A tyrosine on a strand of glycerol dehydratase from Vagococcus carniphilus offers a binder both an aromatic ring to lie against and a backbone to hydrogen-bond with. It sits within the site addressed here by a nanobody, whose edits are tried in turn against the reference, the best design so far. Structures and outcomes alike are model predictions, untested by experiment.

Target sequence: MRVMVDLFVKPVIMFSYTKEVNQEIIQPILNGLEEEGIPFLLEEKEIMNINAEAYVGAVASSLQVGICCDEEMIVIHHKNLKEDEPYMMLTRYQTRPKEQLKNFGANAARLVKGIPFKVIE

Starting nanobody: QVQLQESGGGLVQPGGSLRLSCAASGSTSRIRAMGWYRQAPGKQREPVAISQRGLPDYYAEPVKGRFTISRDNAQNKVYLQMNSLKPEDTAVYYCWLYLARDSSTSWGQGTQVTVSS

The two are predicted to dock like this:
Amino acid sequence: MRVMVDLFVKPVIMFSYTKEVNQEIIQPILNGLEEEGIPFLLEEKEIMNINAEAYVGAVASSLQVGICCDEEMIVIHHKNLKEDEPYMMLTRYQTRPKEQLKNFGANAARLVKGIPFKVIE
Amino acid sequence: QVQLQESGGGLVQPGGSLRLSCAASGSTSRIRAMGWYRQAPGKQREPVAISQRGLPDYYAEPVKGRFTISRDNAQNKVYLQMNSLKPEDTAVYYCWLYLARDSSTSWGQGTQVTVSS
Repeated sequence: MRVMVDLFVKPVIMFSYTKEVNQEIIQPILNGLEEEGIPFLLEEKEIMNINAEAYVGAVASSLQVGICCDEEMIVIHHKNLKEDEPYMMLTRYQTRPKEQLKNFGANAARLVKGIPFKVIE
Repeated sequence: QVQLQESGGGLVQPGGSLRLSCAASGSTSRIRAMGWYRQAPGKQREPVAISQRGLPDYYAEPVKGRFTISRDNAQNKVYLQMNSLKPEDTAVYYCWLYLARDSSTSWGQGTQVTVSS
């Protein structure tokens, strides 16, 4: 009998969202991730606490970054922070200009890379 | 509602040193990044050195090994030690910070650094 040790962690940013989220609204965020060249896994989930879910995603990811959104907020989290203190967040994100959302997505990738964040204005 | 106050700029000869200081006040909850950008005449503003929460410090390639960023989290201050200064370092240096909530950023008014013989 051979015991296999799975050392593989997911080499993507985990991006979870509730079923109520309009996927057209999050597309600019995904475009920002793609322009920065960082892979992600998009997953619909039932979410009780978006900070906690983003944190779970950050811990599960070898890139140490997780994203979670519901209809009201989007958060970017990092494995090295406390669960209730996300790294970045946008309130009322569905009403923001698409360029701001794209830069927010880029900043998740930049957090992975350790390079300066884009200004969101 | 965040105010940034820089100090420490001035005129220095090539090879000299300066230390920039920046203090943040006001609504400074959960600063995620704090550091320095610079802008030379006719150039775009560019990052120089940034302290990012939970990550190694960022340095632009032209300043690696010569500049050192440090941070006093208790006082919301950031410092830039600039050694072996070159004429190419001549610029206005801006303090900058980034807050977790709504990805809010703030800029200081800038401090002039001039490196000239």

Numbering runs sequentially along each chain rather than by an antibody scheme. The tyrosine is the target's Y87, met initially by the binder's R32 (CDR1) and R53 (CDR2). CDR3 pairs with the target's backbone at M89, while the binder's P47, I50 and Y58 lie against the target's loop residue P116.

The first candidate, D102->Q with S103->I in CDR3, is predicted to be a much weaker binder than the starting reference. D102 pairs with the backbone of the target's M89, hydrogen-bonds to T91 and forms a salt bridge with R96, whereas glutamine only grazes M89. Isoleucine extends the serine's contact with the target's I120 to L90 and Q100, but the pair may be too bulky for this stretch.

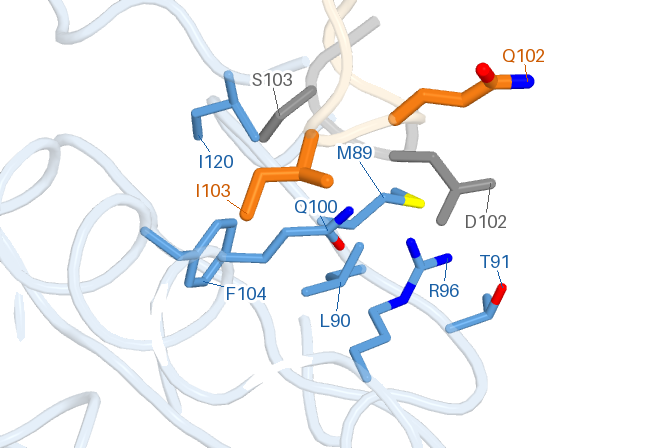
D102->Q and S103->I near target M89, T91, R96 and I120, with old side chains in gray, new ones in orange and target residues in blue. These views use one predicted model apiece and draw its polar contacts as dashes; the description keeps to bonds found in a majority of the models.

According to the prediction, S103->A with T105->F in CDR3 makes the binder better at holding the target. Alanine keeps the contact with the target's I120, and where threonine merely brushes V119, phenylalanine rests on both V119 and I120, plausibly burying more nonpolar surface. In CDR2, R53 gains a salt bridge to the target's E85, G54 a backbone hydrogen bond to N80, and L55 a contact with H78. Both edits enter the reference.

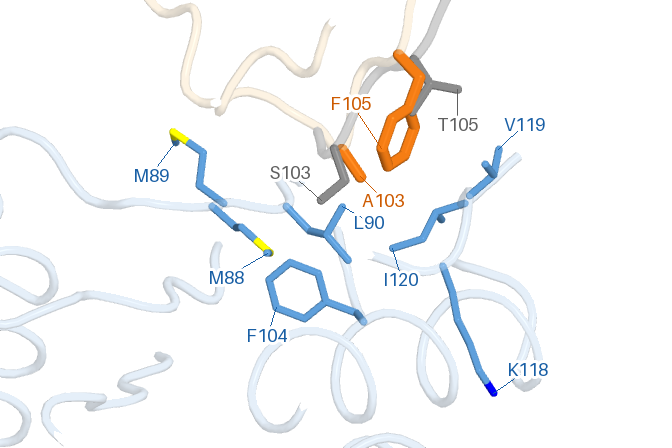
S103->A and T105->F beside target F104, V119 and I120.

The CDR2 edit L55->W is classed by the model as strongly affinity-reducing. Leucine lies against the target's H78, but with tryptophan no reliable bound arrangement emerges. The indole may simply be too large for the space.

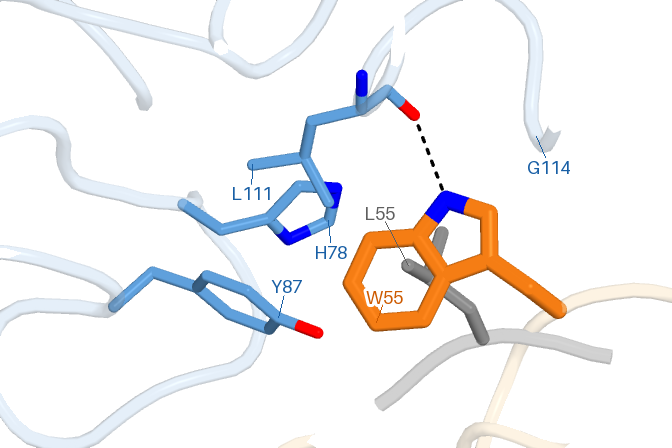
L55->W among target H78, Y87 and L111.

Carrying R32->S and L55->W, the binder is expected to engage the target far less strongly than the reference does. Arginine covers the target's Y87 and hydrogen-bonds to the backbone of P86; what serine does is unclear, because the complex is not modelled with confidence. Tryptophan alone could account for the result.

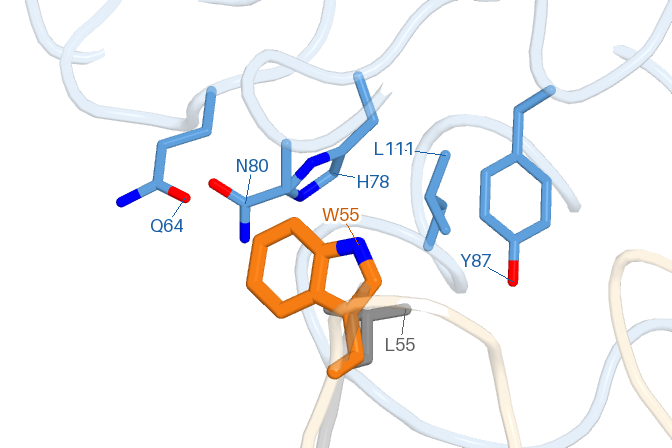
L55->W near target H78, N80 and Y87, with the variant laid onto the earlier design's pose.

The candidate combining L55->W with D102->F is computed to be a much weaker binder than the reference. Phenylalanine cannot reproduce the aspartate's polar bonds to the target's T91 and R96, but the placement is again uncertain, and its effect cannot be separated from the tryptophan's.

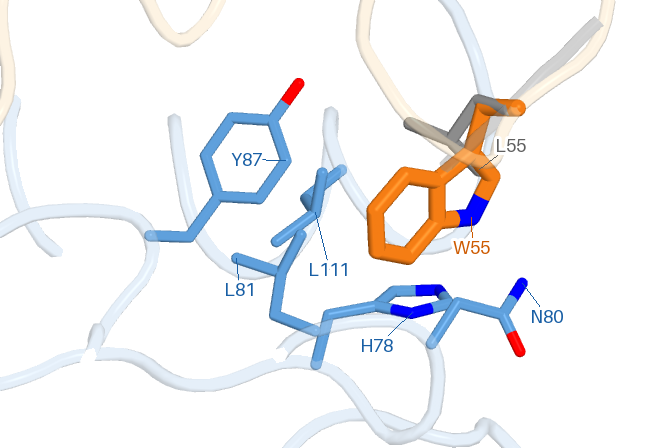
L55->W near target H78, L81 and L111, with the variant superposed on the earlier design's pose.

In the model, F105->L leaves the binder far worse at holding the target. Leucine keeps the target's V119 but loses I120, and a new backbone bond from the binder's A103 to the target's M89 does not compensate. Since both side chains are hydrophobic, this single edit suggests that the ring's size and shape matter.

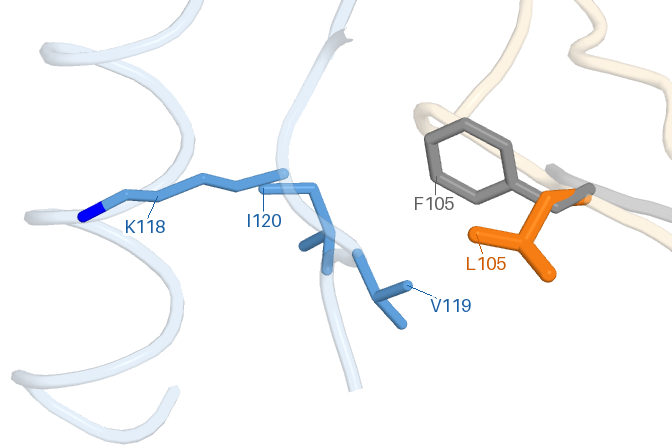
F105->L against target K118, V119 and I120.

For A100->L in CDR3, the predicted classification is affinity-reducing. Leucine adds contact with the target's P86, M88 and M89, but the alanine's backbone bond to M89 disappears, as do the backbone bonds from the binder's R32 and R53 to Y87. Extra bulk apparently pushes the paired backbones out of alignment.

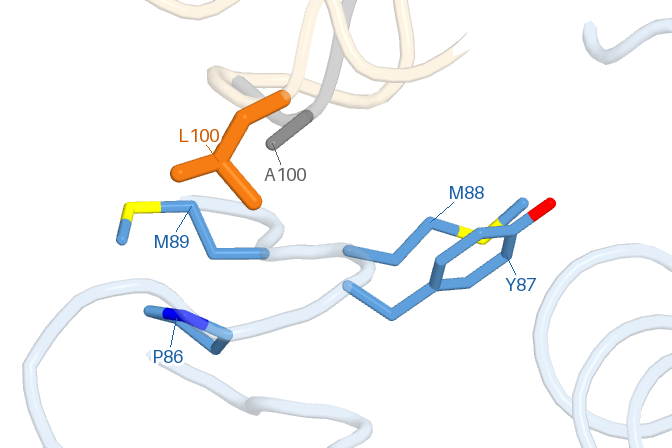
A100->L beside target P86, Y87, M88 and M89.

With G54->N and A100->P, the binder is predicted to engage the target less strongly than the reference does. Asparagine gives up the glycine's backbone bond to the target's N80 and only skims N80 and L81. Proline, which has no amide hydrogen to donate, loses the pairing with M89, and the binder's R32 loses its bonds to P86 and Y87. Either edit could be responsible.

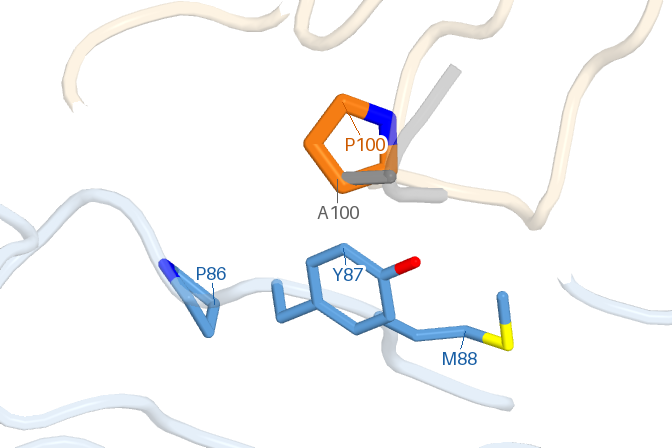
A100->P beside target P86, Y87 and M88.

Set against the reference, the candidate with R30->K and A100->L is a weaker binder in the model. In CDR1, R30 has no steady partner at this stage, and lysine scarcely reaches the target's E85. Leucine again trades backbone bonds to the target's M89 and Y87 for side-chain contact, making it the likelier cause.

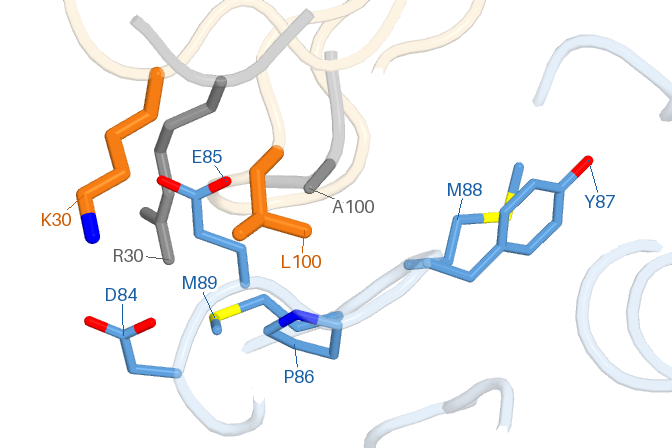
R30->K and A100->L near target E85, P86 and M89.

The prediction has D102->G with F105->N making the binder much worse at holding the target. Glycine retains the backbone bond to the target's M89 but surrenders T91 and R96, while polar asparagine keeps V119 and loses I120. Given the leucine result at position 105, removing the ring may be explanation enough.

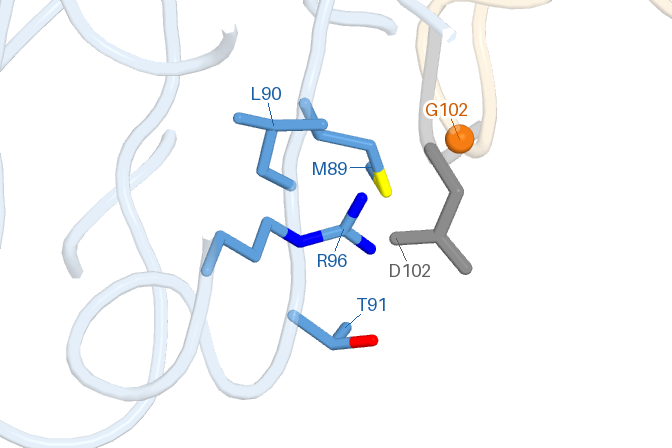
D102->G facing target M89, T91 and R96.

The CDR2 pair R53->G and Y58->I is computed to be affinity-reducing. Isoleucine extends the tyrosine's contact with the target's P116 to G114 and I115. Glycine, however, loses the arginine's salt bridge to E85, its backbone bond to Y87 and most of its contact with L81. Bonds from the binder's R32 and G54 also vanish, suggesting a wider loosening.

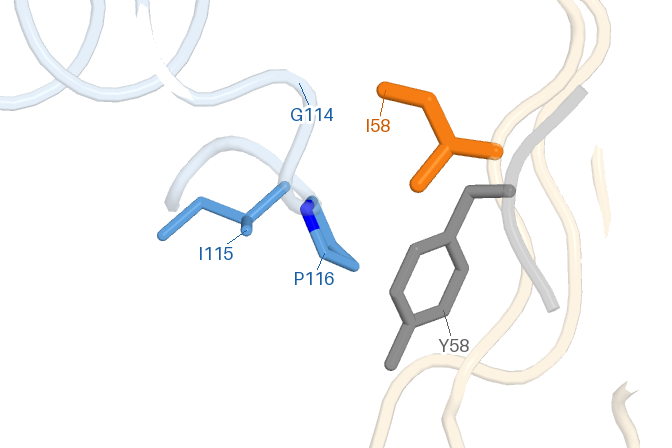
Y58->I along target G114, I115 and P116.

A binder bearing G54->Q and Y98->I is modelled as engaging the target less strongly than the reference. In CDR3, isoleucine touches the target's M88 just as tyrosine does. Glutamine forfeits the glycine's bond to N80, and the neighbouring R53 parts from the target's L81 and E85. This resembles the asparagine case and hints that position 54 has little room, though neither edit is isolated.

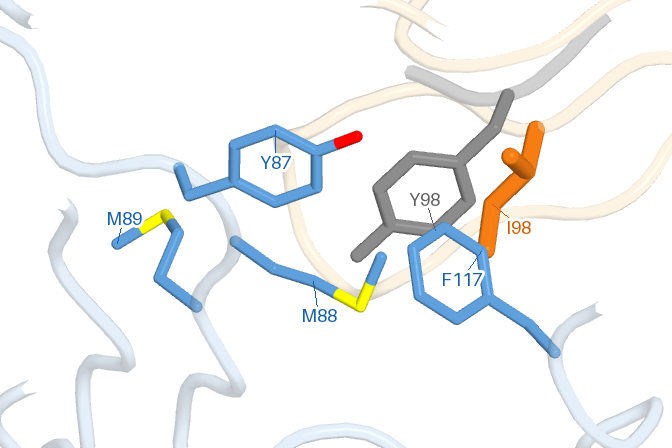
Y98->I near target M88, M89 and F117.

The L55->S candidate is a far weaker predicted binder than the reference. Serine touches the target's G114 in place of H78, and the bonds from the binder's R53 to E85 and G54 to N80 are lost. Taken with the tryptophan result, this suggests that a medium-sized hydrophobic side chain seats CDR2.

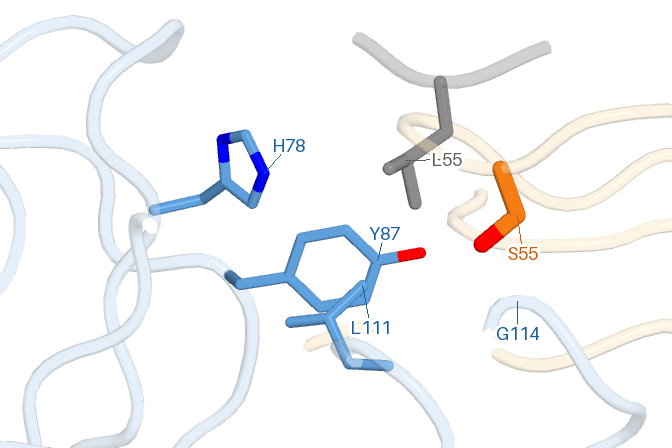
L55->S among target H78, Y87, L111 and G114.

By the model's estimate, R32->L makes the binder much worse at holding the target. Leucine contacts the target's Y87, M88 and F117, but the arginine's hydrogen bonds to P86 and Y87 are gone, and CDR2 loses contacts with H78, N80 and L81. Nonpolar contact seems a poor substitute for polar anchoring here.

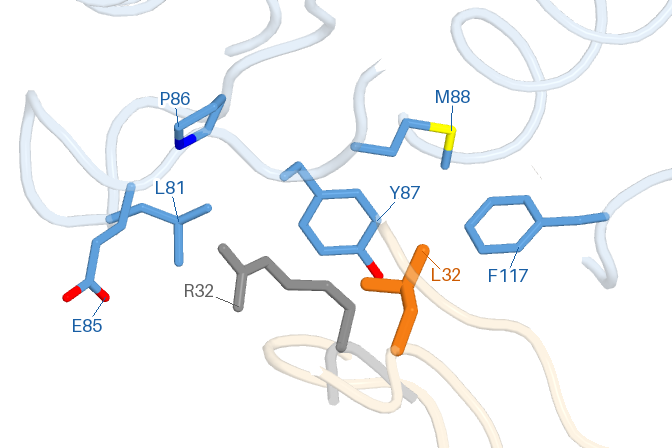
R32->L near target P86, Y87, M88 and F117.

Together, R53->D and Y58->R fall into the strongly affinity-reducing class in the prediction. No dependable complex is obtained, so the new contacts are unknown. Aspartate would put a negative charge where arginine pairs with the target's E85, and arginine would replace the ring lying on P116; both changes could be costly.

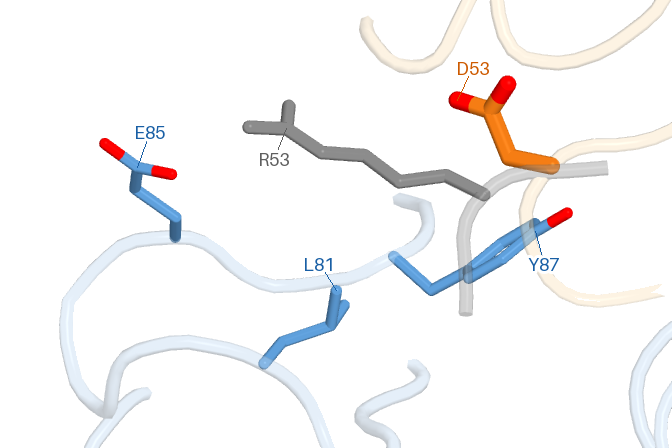
R53->D near target L81, E85 and Y87.

With Q52->F in CDR2, the binder is expected to engage the target more strongly than the reference does. Glutamine only brushes the target's Y87, G114, I115 and F117, whereas phenylalanine settles against G114, I115 and F117, apparently filling an underused nonpolar space. The binder's F105 loses I120, so that particular contact appears dispensable. The edit is carried forward.

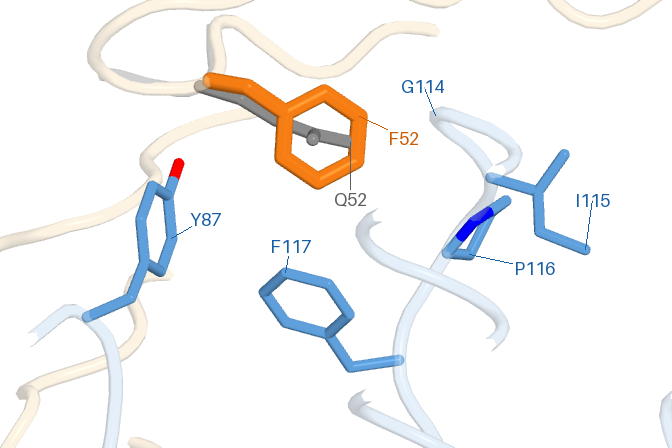
Q52->F against target G114, I115 and F117.

The candidate with Y98->F and D102->G is predicted to be a stronger binder than the updated reference. Phenylalanine keeps the tyrosine's contacts with the target's M88 and F117. Glycine preserves the backbone bond to M89 while giving up T91 and R96, and the binder's A103 now meets the target's M88 and F104. A more flexible loop may settle closer, although neither edit can be credited alone. Both join the reference.

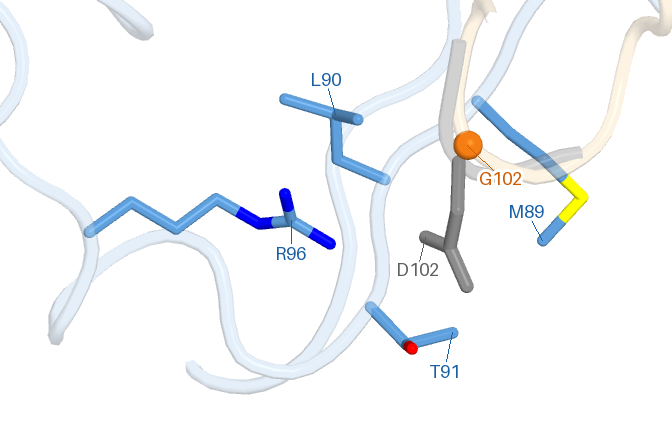
D102->G beside target M89, L90, T91 and R96.

According to the model, R53->S with Y58->N makes the binder worse at holding the target. Serine keeps the backbone bond to the target's Y87 but loses L81 and the E85 salt bridge. Asparagine exchanges contact with P116 for a hydrogen bond to the backbone of G114. Positions 53 and 58 only ever change together, so their contributions remain unresolved.

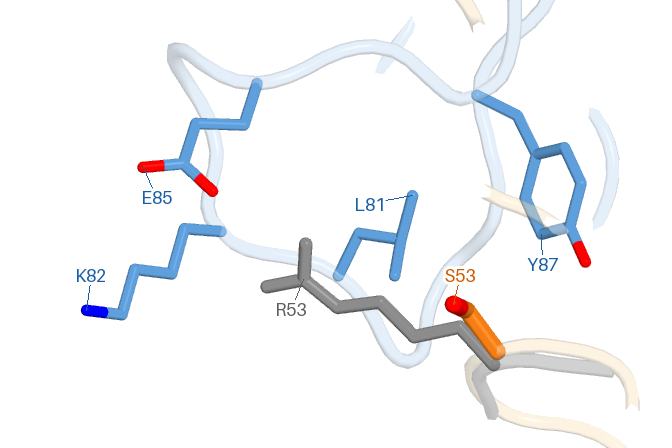
R53->S near target L81, E85 and Y87.

The best design overall carries Q52->F, Y98->F, D102->G, S103->A and T105->F. Its interface is confidently modelled, and it is predicted to bind far better than the starting nanobody.

Final nanobody: QVQLQESGGGLVQPGGSLRLSCAASGSTSRIRAMGWYRQAPGKQREPVAISFRGLPDYYAEPVKGRFTISRDNAQNKVYLQMNSLKPEDTAVYYCWLFLARGASFSWGQGTQVTVSS

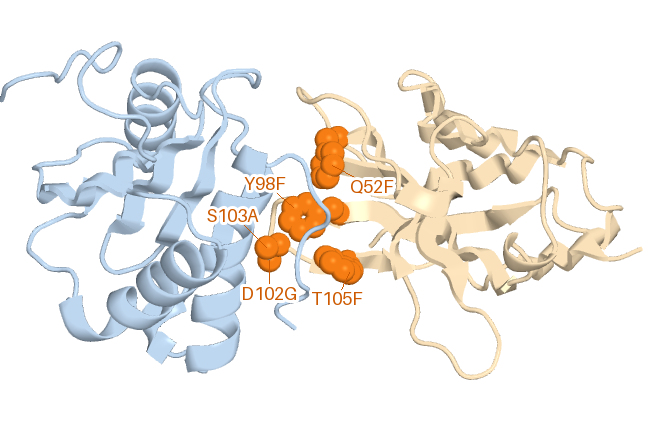
The final complex, with the target in pale blue, the binder in pale orange and side chains that differ from the start as orange spheres.

The predictions favor a binder that preserves hydrogen bonds along the target's P86 to M89 stretch and covers the nearby loop with aromatic rings. R32 anchors to the target's P86 and Y87, while the small A100 and G102 pair with M89 and leave A103 against M88 and F104. Among the binder's rings, F52 meets G114, I115 and F117, F98 meets M88 and F117, and F105 meets F117, K118 and V119. CDR2 is best served by the medium-sized L55 against the target's H78, Y87 and L111 and, on evidence from paired edits only, by R53 near E85, G54 at N80 and Y58 on P116.

The same predictions disfavor tryptophan or serine at binder position 55, leucine at 32 or 100, and smaller nonaromatic side chains at 105. Added hydrophobic contact appears to help against this target only when the backbone hydrogen bonds around Y87 and M89 survive it.